The starting design is a nanobody set against a bacterial DUF1905 domain-containing protein. All structures and binding outcomes here are computed, and none has been measured.

Target sequence: MKKYKVTGKIKRFPGKGGWFYVELNKKMSEVLRPLVKNRWPALLAASFTLNQTSWKSSIMPIKEGPLFIALPAKIRKCEQLEEGQKVNIEFLLSDNRIF

Starting nanobody: QVQLQESGGGLVQAGESLRLSCAASGGTFSDSAVGWFRQAPGKEREFVASILGPSGATYAMDFVKGRFTISRDNSKNTLYLQMNSLKPEDTAVYYCAALPLNPDDTDLSRMEYWGQGTQVTVSS

Computed backbone of the complex, before any changes:
Amino acid sequence: MKKYKVTGKIKRFPGKGGWFYVELNKKMSEVLRPLVKNRWPALLAASFTLNQTSWKSSIMPIKEGPLFIALPAKIRKCEQLEEGQKVNIEFLLSDNRIF
Amino acid sequence: QVQLQESGGGLVQAGESLRLSCAASGGTFSDSAVGWFRQAPGKEREFVASILGPSGATYAMDFVKGRFTISRDNSKNTLYLQMNSLKPEDTAVYYCAALPLNPDDTDLSRMEYWGQGTQVTVSS
Repeated sequence: MKKYKVTGKIKRFPGKGGWFYVELNKKMSEVLRPLVKNRWPALLAASFTLNQTSWKSSIMPIKEGPLFIALPAKIRKCEQLEEGQKVNIEFLLSDNRIF
Repeated sequence: QVQLQESGGGLVQAGESLRLSCAASGGTFSDSAVGWFRQAPGKEREFVASILGPSGATYAMDFVKGRFTISRDNSKNTLYLQMNSLKPEDTAVYYCAALPLNPDDTDLSRMEYWGQGTQVTVSS
């Protein structure tokens, strides 16, 4: 199983209830984008780890942009994360799970 | 829980246009993956186009590219499919689908919700 590593600043989508997220860099986004295109849902299931906390979720596309990882409120509270902070996330793609 | 209702189907001539609508209750499209599927008689249901609600990312399959446009109105919690230059092979029941994705709900419901479908018939 290949382990991927992402470093990035926490961002938030604009608008009411906008999600907190971290972008994958351009190179990794282009490598993984073929696994997301032309499928329903256009998501890529993975297990994520940040510091001591792990969760299952999906890598998702941004319109005309990189792929991204959402940060759930439970994880943000547990790790005391805020918008603008730089974080390191590791993930493993799920090969035996349907989303 | 989430309920989806399609409308706008009907019988049209080849080359004409239709606009399908899908209204949702019990959930929001802005926090969901939402999309259109279709199923012609004797064929498997196939994906047509989608919007990933949080980011606005869209995909459409090549067989409809340039002819169909997916869009939404978050204030009305409604998804649309504008279908132009319709062909007889576009004849099918069209379904709206939604997959809630709210990351703050760690109970992570993976339930896909489907409407009952709306018939589109394109005659030559």

Numbering runs sequentially along each chain, not by an antibody scheme. The binder surrounds target W40 with A33, F37, F47, S50, A97 and E112, and meets target W19 with D31, P54, L101 and P103. Its CDR2 loop also lies across target F13, M60, P61, I62 and F68. Each variant is made from, and compared with, the best design so far.

## Variant 1

We replace A to P at position 33, which rests on target W40, and R to W at position 110, which touches target F99. The pair weakens predicted binding and is dropped. Both new residues reach target L43, and W110 leaves target F99 for S58. Proline may strain CDR1, but the two effects cannot be separated.

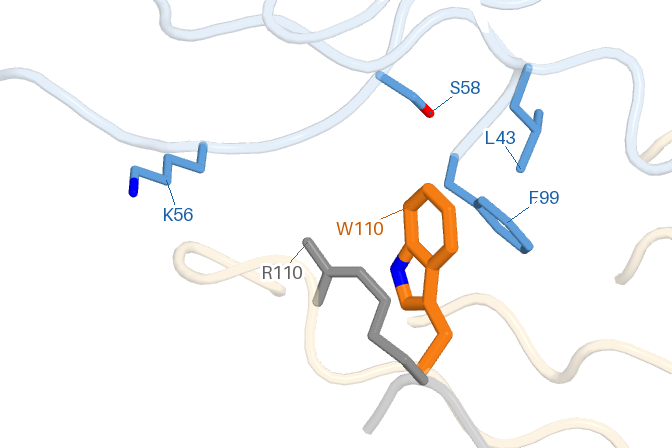
R to W at position 110, with the old side chain gray, the new one orange, and target L43, K56, S58 and F99 blue. Only one of the repeated predictions is pictured each time, with dashes for its possible hydrogen bonds; only those that persist from model to model count as bonds in the text.

## Variant 2

The replacements are A to W at position 57, against target P61 and I62, and N to M at position 102, which grazes target W19. In the computation, binding is about unchanged, so the starting design stays. W57 adds target A42 and K63, but binder D104 loses its hydrogen bond to target A73. Gains and losses may cancel.

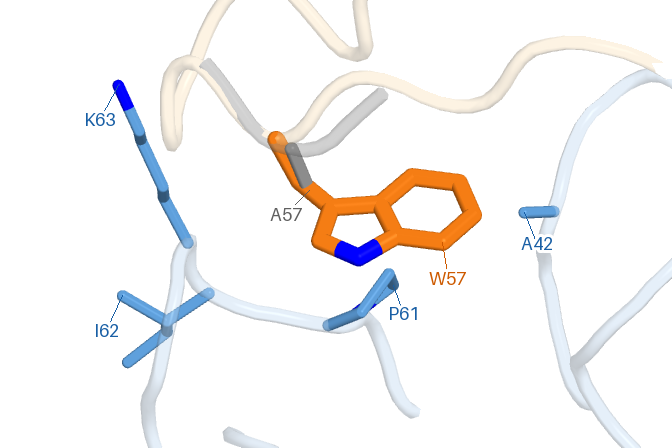
A to W at position 57, with target A42, P61, I62 and K63.

## Variant 3

Binder P103 leans on target W19. Should we change P to S at position 103, recognition is expected to continue much as before, so proline stays. Serine still touches W19, suggesting that this contact does not require the proline ring.

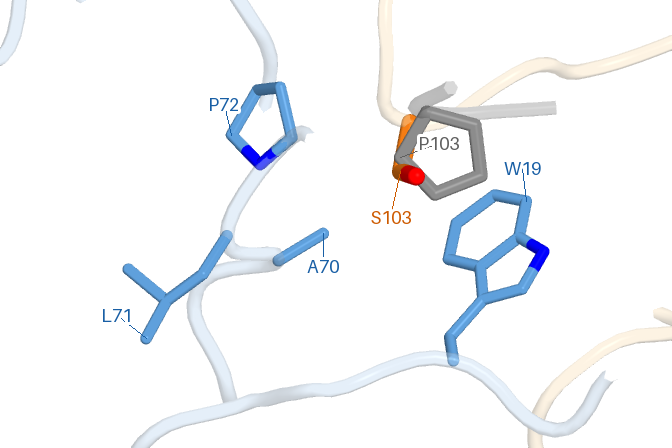
P to S at position 103, with target W19, A70 and P72.

## Variant 4

Binder V34 only brushes target W40, as N102 does target W19. With V to L at position 34 and N to D at position 102, predicted affinity rises, and both are carried forward. L34 remains marginal and D102 has no lasting target contact, so the contacts do not explain the gain.

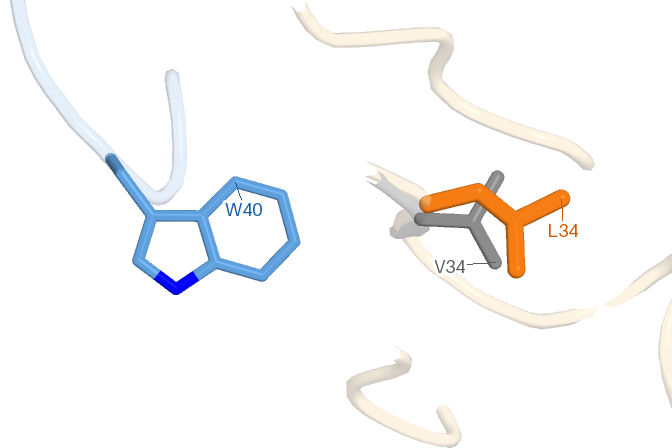
V to L at position 34, with target W40.

## Variant 5

Consider D to L at position 31, where aspartate lies against target W19 and hydrogen-bonds to it. Predicted binding worsens greatly, and leucine is rejected. It still touches W19, but its side chain cannot hydrogen-bond. Losing that polar partner is the likely cost: even beside a tryptophan, a hydrophobic residue is not always the better fit.

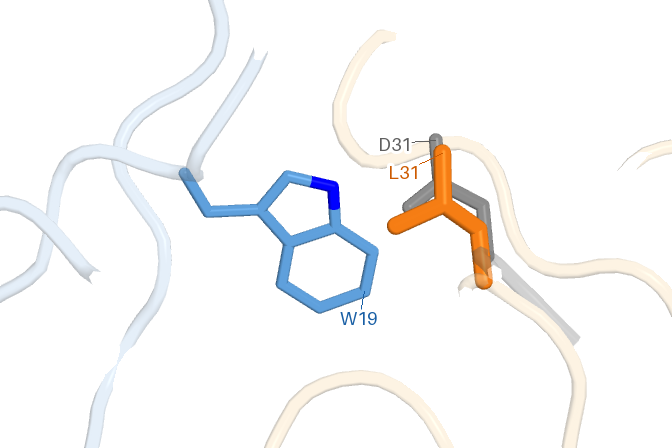
D to L at position 31, with target W19.

## Variant 6

Binder Y59 lies along target K37 and N38. Changing Y to H at position 59 leaves predicted binding about the same, and tyrosine stays. The smaller ring keeps only K37, so the N38 contact appears to matter little.

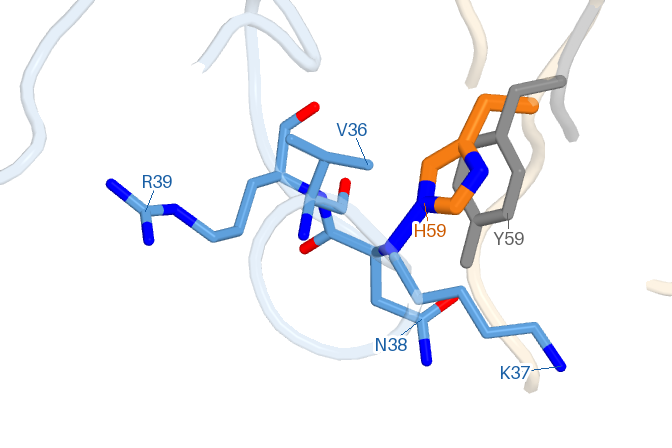
Y to H at position 59, with target V36, K37, N38 and R39.

## Variant 7

Next is R to A at position 110, where arginine now only skims target L43 and S58. The calculation predicts essentially unchanged binding, and arginine is retained. Alanine makes no stable contact, which suggests that this position contributes little.

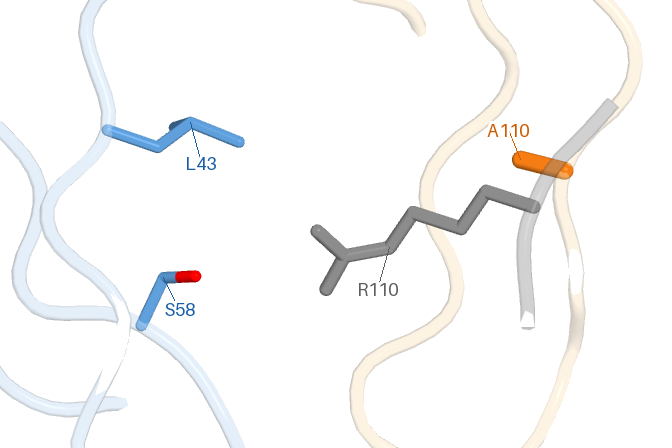
R to A at position 110, with target L43 and S58.

## Variant 8

This variant combines D to V at position 31, S to Y at position 55, Y to V at position 59 and L to S at position 108. Binder D31 hydrogen-bonds to target W19, while S55 touches target F13 and F68 and bonds to the P61 backbone. Y59 meets target K37 and N38, and L108 is peripheral. Should all four be made, recognition is predicted to deteriorate, so none is kept.

V31 loses hold of W19, Y55 trades the P61 bond for bonds to the target backbone at W19 and K63, and V59 keeps only N38. The loss at position 31 is a plausible contributor, given variant 5.

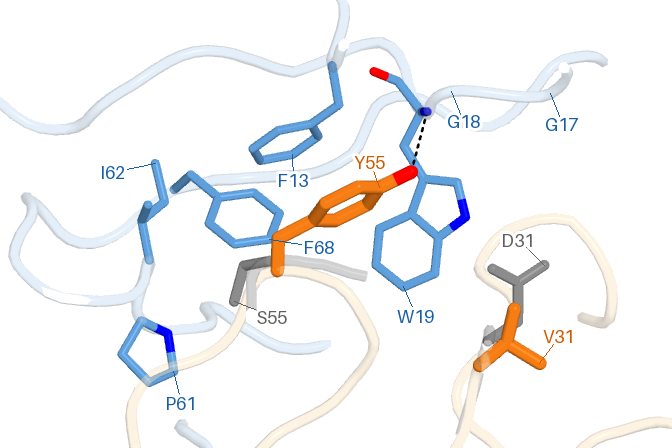
S to Y at position 55 and D to V at position 31, with target F13, W19, P61 and F68.

## Variant 9

Binder P54 sits against target W19. With P to I at position 54, modelled affinity rises, giving a new best design so far. Isoleucine keeps W19 and also reaches target F13, although binder S55 loses target F68. The branched hydrocarbon probably fills the space beside the aromatic rings better than compact proline does.

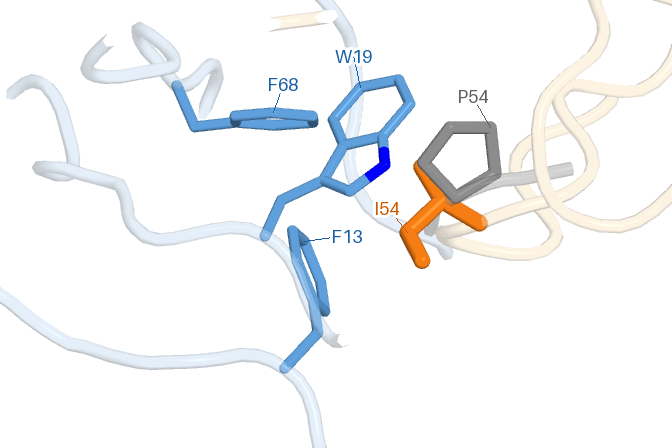
P to I at position 54, with target F13, W19 and F68.

## Variant 10

Here we examine S to R at position 30, D to N at position 31, G to S at position 56 and L to F at position 108. Beforehand, D31 hydrogen-bonds to target W19, G56 grazes target K63, and the other two make no steady contact. Predicted binding improves, and all four are carried forward.

R30 hydrogen-bonds to the target backbone at P14 and K16, as suits a long donor facing carbonyl oxygens. N31 preserves the W19 bond, suggesting that a negative charge is unnecessary there. S56 settles against K63, while F108 stays clear. No single replacement can take the credit.

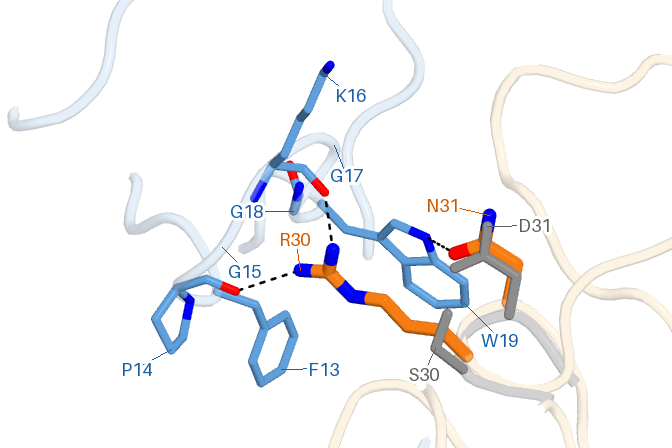
S to R at position 30 and D to N at position 31, with target P14, K16 and W19.

## Variant 11

We change S to Y at position 50, P to I at position 103, D to R at position 104 and T to E at position 106. S50 touches target W40, P103 meets target W19, A70 and P72, D104 bonds to the target A73 backbone, and T106 brushes target K74. The set sharply weakens predicted binding and is discarded.

Y50 adds target A42, but I103 loses P72 and R104 loses A73 altogether, while E106 stays marginal. Arginine cannot accept a hydrogen bond through its side chain as aspartate can, and tyrosine may crowd W40. Either could contribute.

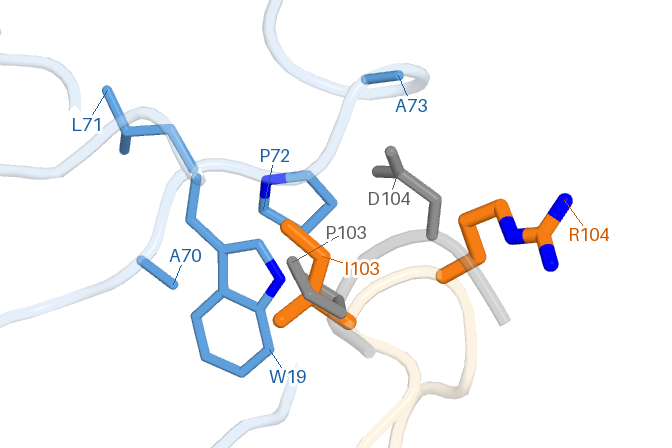
P to I at position 103 and D to R at position 104, with target W19, A70, P72 and A73.

## Variant 12

The replacements are G to K at position 35, at the edge of target W40, and S to I at position 55, which touches target F13 and I62 and bonds to the backbone of P61 and K63. Binding is computed to be far weaker, and neither is kept. The binder cannot be placed reliably, so new contacts are unknown. Crowding near W40 and loss of the serine hydroxyl are only possibilities.

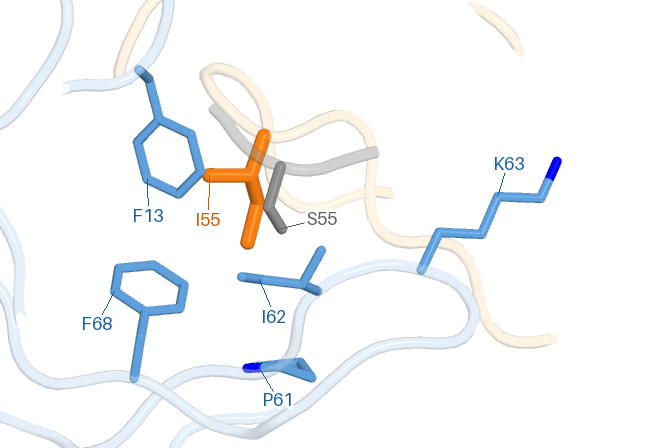
S to I at position 55, with target F13, P61, I62 and K63.

## Variant 13

Now take A to V at position 33, S to N at position 55, S to Q at position 56 and L to R at position 101. A33 touches target W40, S55 sits as just described, S56 meets target K63, and L101 spans target W19 and L43. Should these be made, recognition is expected to decline, so they are set aside.

V33 adds L43. N55 keeps the P61 bond but loses I62 and the K63 bond, Q56 hardly reaches K63, and R101 loses W19. A looser fit at several sites may be responsible.

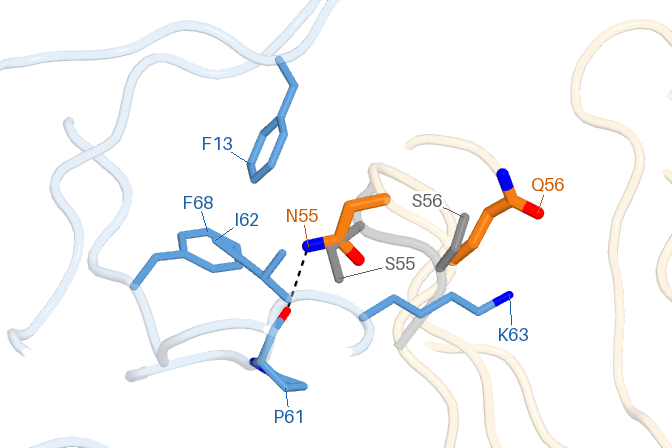
S to N at position 55 and S to Q at position 56, with target F13, P61, I62 and K63.

## Variant 14

Binder R30 bonds to the target backbone at P14 and K16, and A97 lightly touches target W40. With R to F at position 30 and A to E at position 97, predicted affinity falls, and both are dropped. F30 rests on target G18 without those bonds, and E97 presses on W40. The lost bonds, a carboxylate in nonpolar surroundings, or both may explain the fall.

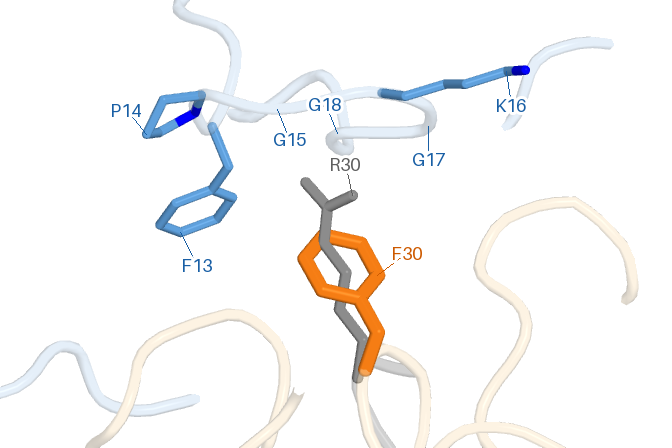
R to F at position 30, with target P14, K16 and G18.

## Variant 15

We turn to G to I at position 35, which skims target W40, and A to W at position 57, against target P61 and I62. Modelled binding worsens greatly, and neither is retained. I35 meets W40 and W57 adds target A42 and K63, but the binder shifts and its N31 loses the bond to target W19. Since W57 is tolerated in variant 2, bulk at position 35 is the likelier cause.

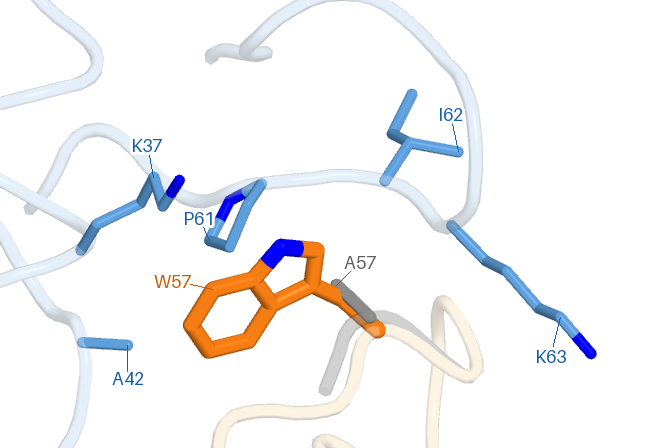
A to W at position 57, with target K37, A42, P61, I62 and K63.

## Variant 16

Binder P103 nestles against target W19, A70 and P72. Changing P to W at position 103 weakens predicted binding, so proline stays. Tryptophan gains target S57 and M60 but gives up A70. With serine tolerated earlier, the site seems to prefer a small residue.

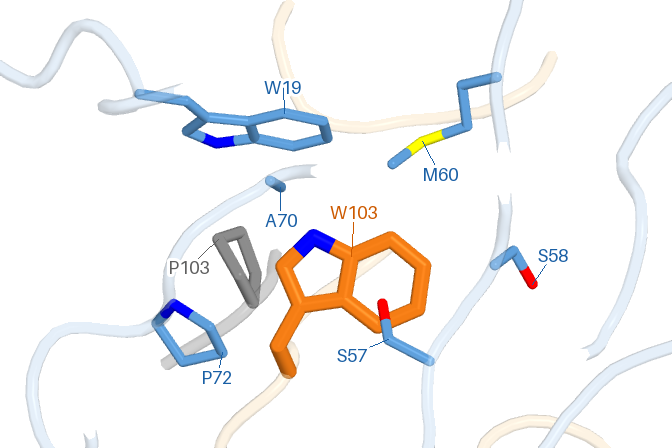
P to W at position 103, with target W19, S57, M60, A70 and P72.

## What the target wants

The best design overall is variant 10: QVQLQESGGGLVQAGESLRLSCAASGGTFRNSALGWFRQAPGKEREFVASILGISSATYAMDFVKGRFTISRDNSKNTLYLQMNSLKPEDTAVYYCAALPLDPDDTDFSRMEYWGQGTQVTVSS

It carries the new residues R30, N31, L34, I54, S56, D102 and F108. Its interface is modelled with confidence, and its predicted binding is far better than that of the starting design.

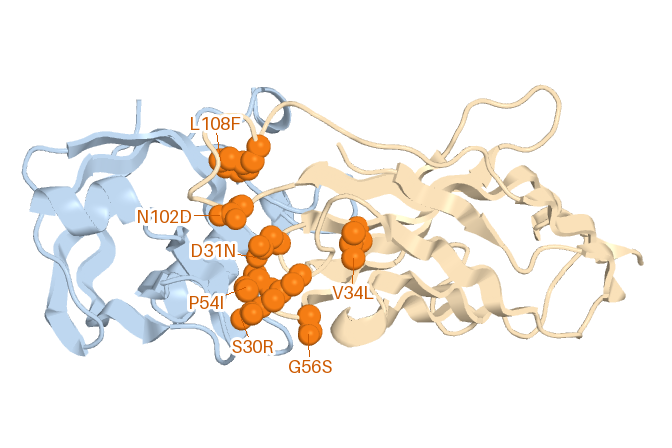
The final complex, with the target pale blue, the binder pale orange, and side chains that differ from the start as orange spheres.

The predictions favor a binder built around two target tryptophans. Target W40 is enclosed by small A33 and S50, hydrophobic F37, F47 and L99, and hydrogen-bonding E112, with glycine left at position 35. Target W19 takes a polar partner, D or N at position 31, together with nonpolar I54 and L101 and a compact residue at 103.

In CDR2, the favored design lays hydrophobic L52 on target M60, P61 and F68. It also ties down the target backbone with a long donor, R30, a small polar residue, S55, and an acceptor, D104. Positions 59 and 110 look more forgiving, tolerating histidine and alanine respectively.

The predictions most directly disfavor leucine at 31 and tryptophan at 103. Combined replacements also caution against bulk at 35, larger residues at 33 or 55, and giving up the backbone bonds of R30 or D104. Added contacts alone are a poor guide, so check whether a new side chain preserves the existing hydrogen bonds and the pose.